The target is the tail component gp10 of bacteriophage HK97.

Target sequence: MSGFEIDGLNEFIEKIKLVEKRAPDKITNKLNRVGGKLRTAAKANTPMLKSKGKTIVKSYKLYPVEKVGDSYQKGIANTAPHFHLVENGHRKVTPSGNEVGFVEGQFFFEKTVKEMEQPIAAELEKWLDKLYEELK

Starting minibinder sequence: MSEEDKGKLIRYVKPNGVIINAKLDEELLEEAREILEYLENHPDSEKPEFKKMMELIREVLDGKFSFLRAVAIRMAAREMKELIKKEQ

Here is the predicted structure of the unmutated complex.
């Protein structure tokens, strides 16, 4: 004989409609911000070898936020030609094709992503909890 | 995308990038499931407003609607849960 009155339930339904209608720009802005934070951290961790390091650090691209199925997605990628050689490592070969060694990957982008995953998740979780309270 | 990457906040796009993926995980919807059960067993469960709220929650739990609707339902479920506790 308790719990909700019908009028109270309608208030929740209207809030849900309001969030769905008005929040897409807010999540887009938030994802743009956290994407920028990830790029900044990645640049800070990028090895500054001579010309290769300068190209790599300048080549972090942020992609527009997209709605994909049930989610909003923000892409970041490094477009430098030698990124994978520095990040993941490579085999040394002679001009004749003989393998003479292996250069270990530095995994600076992977480290950055791992370091930033929890702070970004916490920031998004706090923001999502506030989103509902802020929409009227 | 591997099974290990399913539902992750940050997903690698090989060889050179990542996607930050704002998607609710299973833990964020638990409270909504509790409220759905409460509404289903409510004496007024056949009234239009109850049916509408239950439909909204079911669609989110089935993955049919947007991330932002799921957030709104989760937060509404939290408020409903607090109101139910005060009445009891």
């Amino acid at each position: 004989m308790s719990g909700f009155e019908i009028d109270g339930l309608n208030e929740f339904i209207e809030k849900i409609k309001l969030v769905e209608k008005r929040a897409p720009d807010k999540i887009t802005n938030k994802l743009n911000r956290v994407g920028g934070k990830l790029r900044t951290a990645a640049k800070a961790n990028t090895p500054m070898l001579k010309s290769k390091g300068k190209t790599i650090v300048k080549s972090y691209k942020l992609y527009p936020v997209e709605k994909v199925g049930d989610s909003y997605q923000k892409g970041i990628a490094n477009t430098a030609p030698h990124f994978h050689l520095v990040e993941n490592g490579h085999r040394k070969v002679t001009p004749s094709g003989n393998e003479v060694g292996f250069v270990e990957g530095q995994f600076f982008f992977e480290k950055t992503v791992k370091e930033m995953e929890q702070p970004i998740a916490a920031e998004l979780e706090k923001w999502l909890d506030k989103l509902y309270e802020e929409l009227k | 995308m591997s099974e290990e990457d399913k539902g992750k906040l940050i997903r690698y796009v090989k060889p050179n990038g990542v996607i930050i993926n704002a998607k609710l995980d299973e833990e964020l919807l638990e409270e909504a499931r509790e409220i759905l059960e409460y509404l289903e067993n409510h004496p007024d469960s056949e009234k239009p407003e109850f049916k509408k709220m239950m439909e909204l929650i079911r669609e989110v739990l089935d993955g049919k609607f947007s991330f932002l609707r799921a957030v709104a339902i989760r937060m509404a479920a939290r408020e409903m849960k607090e109101l139910i506790k005060k009445e009891q």

All structures and outcomes here are predictions from a structural model, plausible but not measured.

The first design makes A72→I in the starting binder, which serves as the parent until a better design replaces it. Binder A72, in helix 3, packs against target I16 and V19. The design is inferior by the score. Isoleucine keeps both contacts and reaches target L135, but binder K52, M53 and L68 each lose a partner, suggesting that the added bulk displaces neighboring side chains.

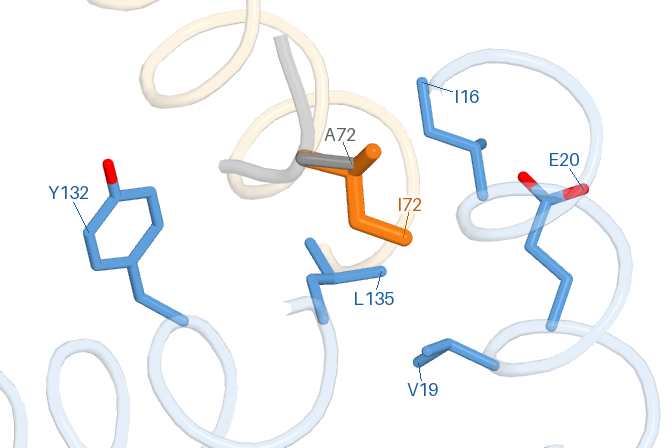
A72→I near target I16, V19 and L135, with the old side chain gray, the new one orange and target residues blue. Only one of the repeated predictions is pictured each time, with dashes for its possible hydrogen bonds; the description keeps to bonds found in a majority of the models.

A22→F alters binder strand 2, where alanine touches target L31 and forms a backbone hydrogen bond with target Y72. The score is essentially unchanged, and the parent stays. The ring adds target L124, W127 and L128, while binder I20 loses target I120. This hydrophobic pocket appears to accept a large residue without rewarding it.

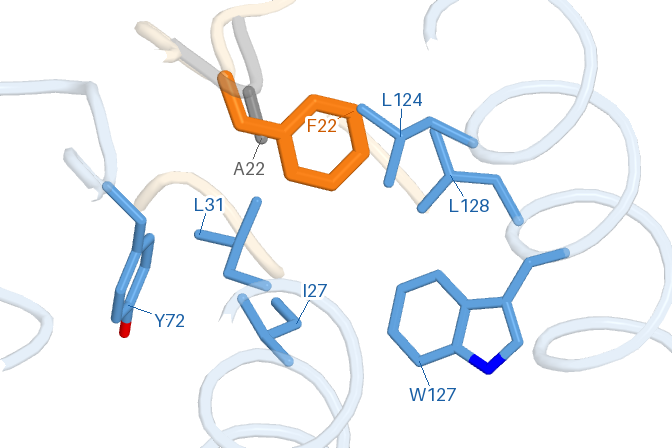
A22→F with target L31, Y72, L124, W127 and L128.

A72→K replaces the alanine facing target I16 and V19 with a long, charged residue. By the score, the result is inferior. The model finds no reliable binding arrangement, plausibly because lysine brings both bulk and charge to a close nonpolar contact.

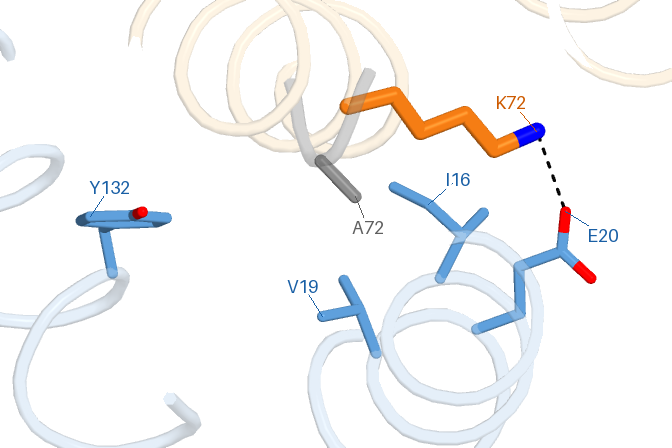
A72→K with target I16, V19, E20 and Y132.

The next design combines N16→Y, A22→V and F50→I. Binder N16, in a loop, hydrogen-bonds to the backbone of target N78 and touches target F83. A22 meets target L31 and Y72, and F50, in helix 2, rests on target L9. This combination is far inferior by the score, and the binder cannot be placed with confidence. Losing the asparagine's hydrogen bonding may contribute, but the three effects cannot be separated.

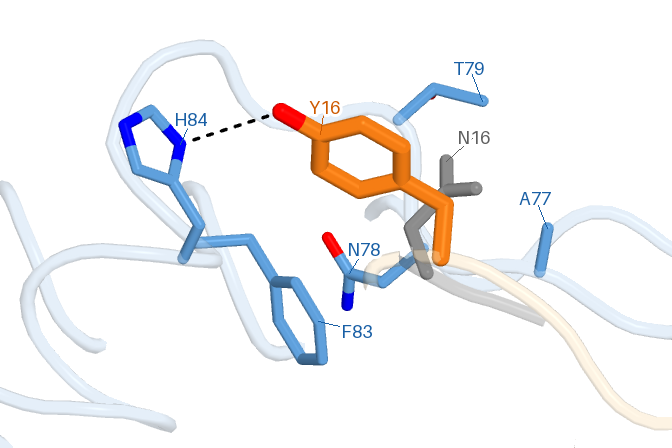
N16→Y beside target A77, N78 and F83.

L68→P lies near the start of binder helix 3, where leucine contacts target A23, P24 and Y72. The design is superior by the score and becomes the parent. Proline retains these partners and adds target E20, while binder E79 gains a hydrogen bond to target Y132. Proline is often well suited to the first turn of a helix, and its compact ring may seat this one more closely.

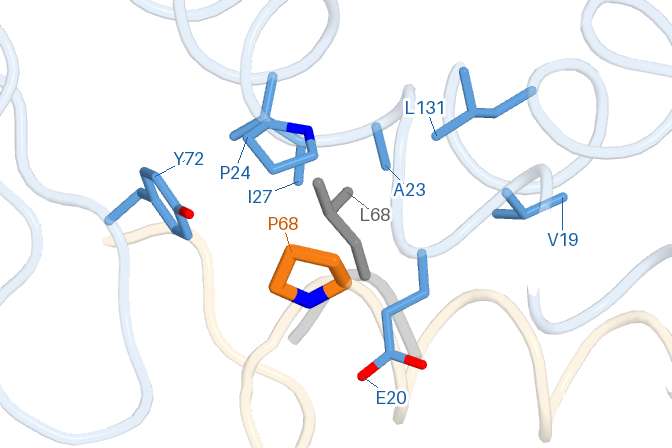
L68→P among target E20, A23, P24 and Y72.

G17→E, A22→F and I73→V are introduced together. In binder strand 2, G17 only grazes target I76, A77 and F109, and A22 lies against target L31 and Y72. I73, in helix 3, touches target I16. The score rates this design superior, so all three substitutions are carried forward. E17 packs on target Y63 and A77, F22 extends to target L124 and L128, and V73 keeps target I16. Binder L9 and I10 also gain hydrogen bonds to target E117. Broader contact along the strands may explain the gain, but no single substitution can be credited, and A22→F alone was neutral earlier.

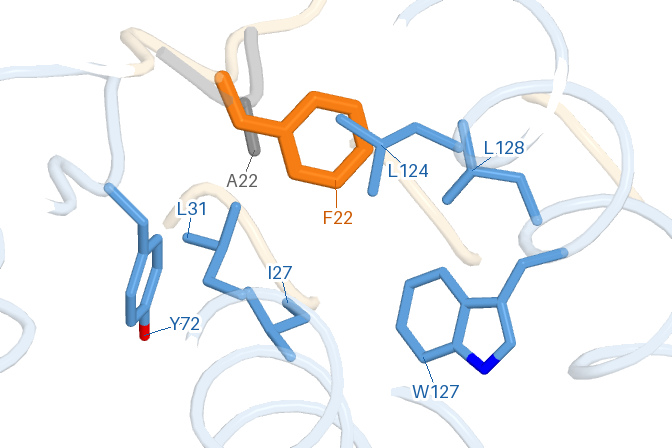
A22→F with target I27, L31, L124 and L128.

A76→M enlarges a binder helix 3 residue that sits against target I16 and Y132. It proves inferior by the score. Methionine adds target F12, but binder V73 loses target I16. As at position 72, there seems to be little spare room between the helices.

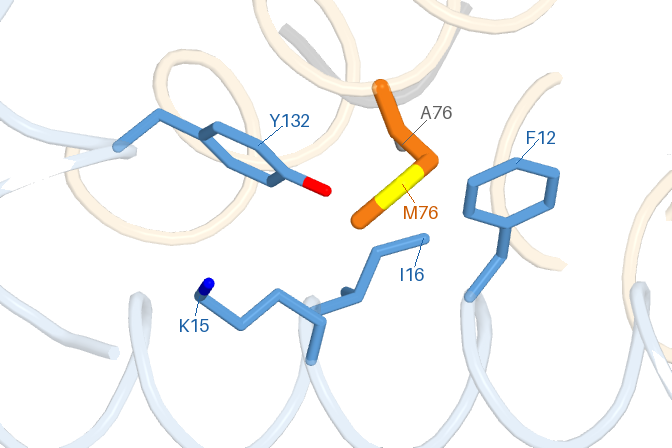
A76→M with target F12, K15, I16 and Y132.

I20→M changes a binder strand 2 residue that packs on target V34 and L38 and pairs with the backbone of target K74. Design and parent are comparable by the score, and the parent is retained. Methionine preserves these interactions and adds packing on target K74 and I120, while binder I10 loses target M116. Either hydrophobic side chain apparently serves.

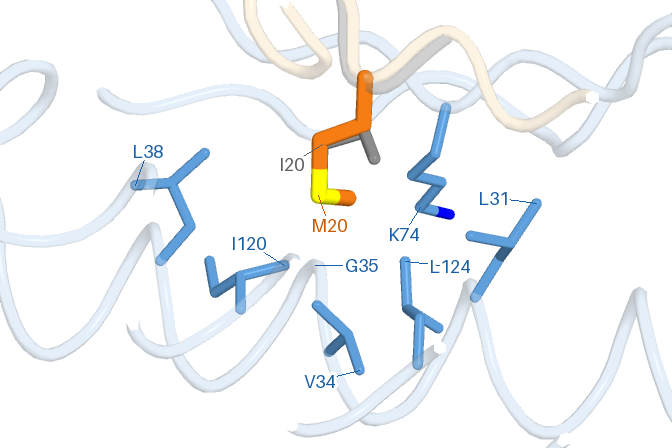
I20→M with target V34, L38, K74 and I120.

Another design carries F50→V, A72→E and E87→I. In the parent, F50 contacts target L9, A72 contacts target I16 and V19, and E87, at the end of helix 3, touches target G3. The score places it far below the parent. V50 makes no lasting contact, E72 loses target I16, and I87 shifts to target F4. Removing an aromatic contact and putting a charge against a nonpolar surface are both plausible causes, although neither is isolated.

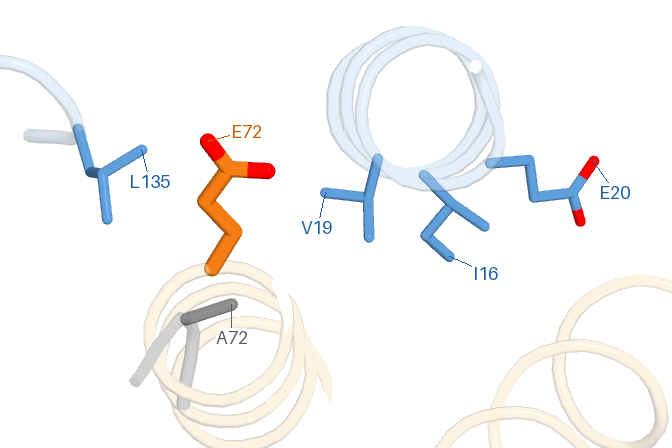
A72→E near target I16, V19, E20 and L135.

F65→A removes a ring from the binder loop before helix 3, where it has no consistent contact with the target. The result is superior by the score and is adopted as the parent. Alanine only brushes target D70. Binder P68 picks up target Y72, while M75 loses target L128 and D129. These contacts do not clearly explain the gain, which may reflect how the loop leads into the helix.

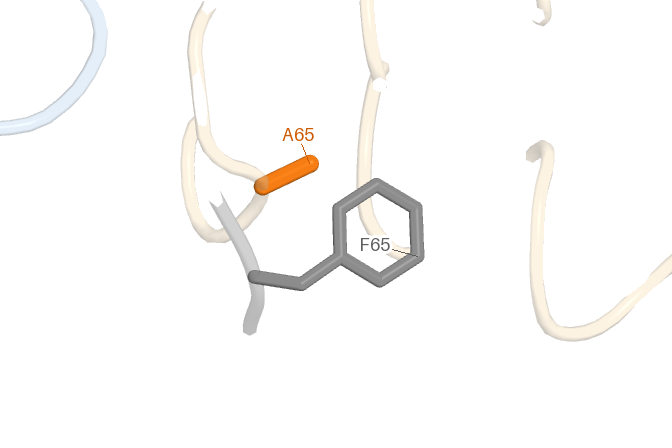
F65→A, with no target residue near enough to be drawn.

Y12→E affects binder strand 1, where tyrosine lies on target F109 and V113. The score shows no clear difference, and the substitution is not kept. Glutamate makes no stable contact with the target, so the tyrosine's packing seems dispensable, perhaps because binder V18 covers the same two residues.

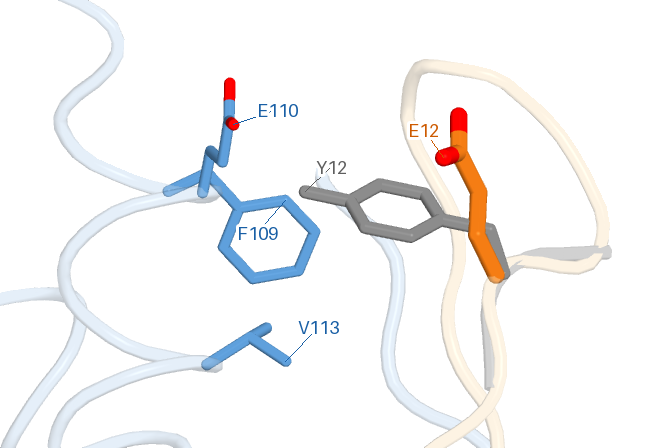
Y12→E beside target F109, E110 and V113.

F22→L, H42→T and M53→W are tested as a set. Binder F22 packs on target L31, L124, W127 and L128, loop residue H42 touches target G3, and M53, in helix 2, spans target L9, F12, I13 and I16. By the score, this design is inferior. L22 gives up target W127 and L128, and T42 only skims target S2. W53 keeps the methionine's partners, but nearby binder K47 and E49 lose contacts with target I6 and N10, possibly because the larger ring shifts helix 2.

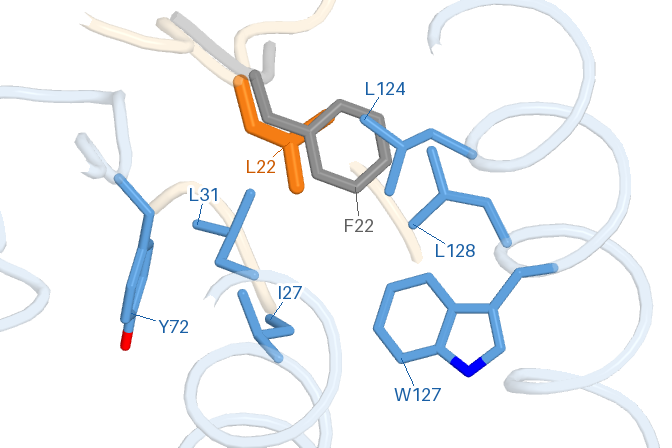
F22→L with target L31, L124, W127 and L128.

P68→L restores the original leucine in place of a proline that now contacts target E20, P24 and Y72. The reversion is far inferior by the score. Leucine touches target A23 and P24 but loses E20 and Y72. Together with the earlier gain from L68→P, this supports a specific preference for proline, probably for its shape and its restraint of the backbone.

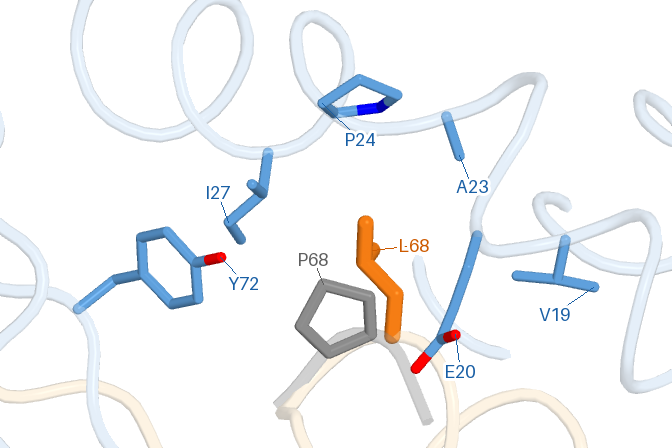
P68→L among target E20, A23, P24 and Y72.

F22→L is made alone, again replacing the ring that meets target L31, L124, W127 and L128. The design is level with the parent by the score, and F22 stays. Leucine keeps target L31 and L124 and the backbone bond to target Y72, while binder F67 picks up target L128. The earlier three-part loss therefore more likely involves H42→T, M53→W or both.

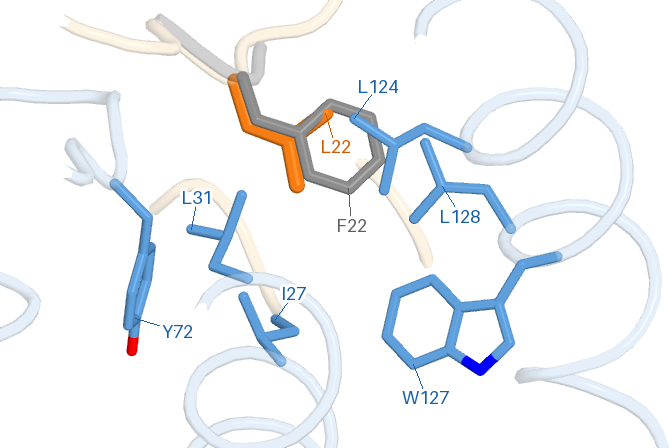
F22→L with target I27, L31, Y72 and L124.

K8→E reverses the charge of a binder loop residue that makes only marginal contact with target E117. The score barely moves, leaving the parent in place. Glutamate is equally peripheral, probably too loosely engaged for charge repulsion to matter.

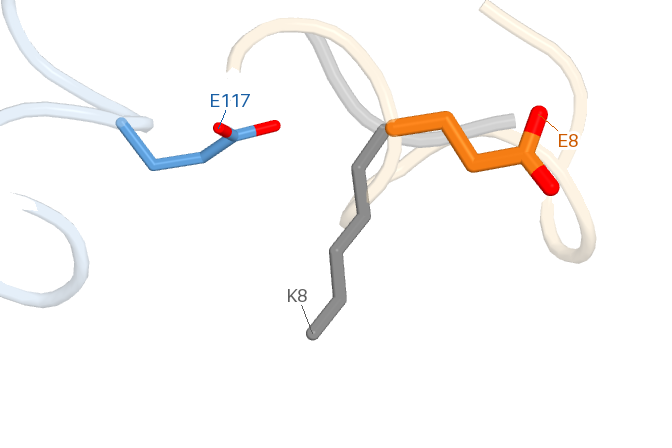
K8→E near target E117.

A65→V adds a branched side chain at the binder loop position where alanine brushes target D70. This design is inferior by the score. Valine has no persistent target contact, so the interface offers little explanation. Since alanine outperforms both valine and phenylalanine, the loop itself may prefer a small residue.

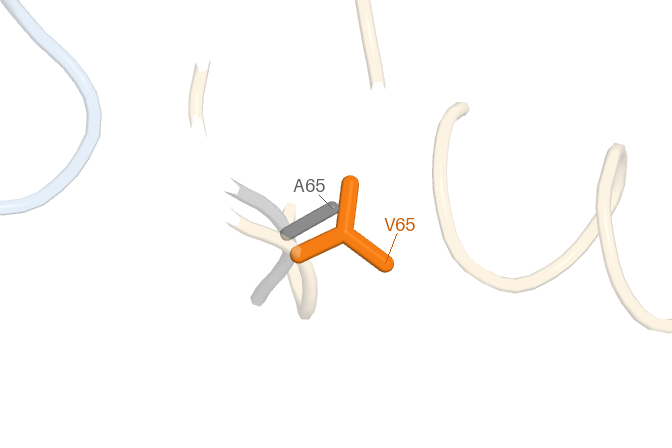
A65→V, with no target residue within drawing range.

The best design overall carries G17→E, A22→F, F65→A, L68→P and I73→V. It is far superior to the starting binder by the score, and its interface is predicted with confidence.

Final sequence: MSEEDKGKLIRYVKPNEVIINFKLDEELLEEAREILEYLENHPDSEKPEFKKMMELIREVLDGKASFPRAVAVRMAAREMKELIKKEQ

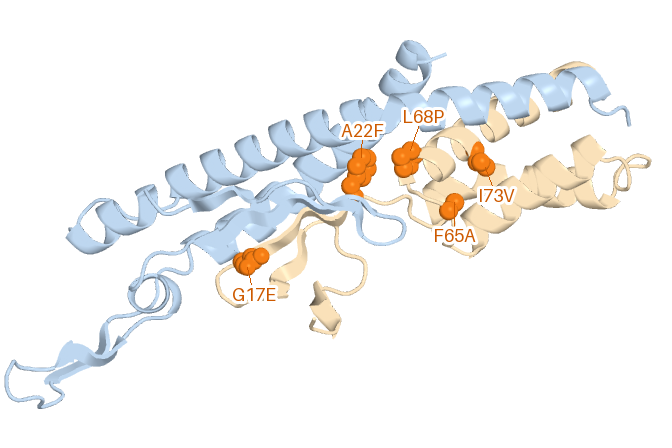
The final complex, with the target pale blue, the binder pale orange and side chains that differ from the start as orange spheres.

The predictions favor a binder that pairs a strand with the target's sheet and lays helices against its hydrophobic helical faces. Binder residues 16, 18, 20 and 22 hydrogen-bond to the backbone of target N78, I76, K74 and Y72, respectively. Hydrophobic side chains suit this strand, with latitude in size: isoleucine or methionine at 20, and phenylalanine or leucine at 22. Binder F50, M53, M80 and L83 cover the patch formed by target F4, L9, F12, I13 and I16. Salt bridges link binder R69 to target E20, R74 and R78 to target D129, and E79 to target K15, although these are not tested by substitution.

The clearest predicted preferences are for proline at binder position 68, against target E20, P24 and Y72, and for alanine at 65, 72 and 76. Larger residues at those alanine sites are best avoided, as is charge at 72. N16 and F50 are prudent to retain, though the evidence comes only from combined substitutions, while positions 8 and 12 tolerate glutamate. Added contacts alone do not reliably improve predicted binding, particularly where the helices already fit closely.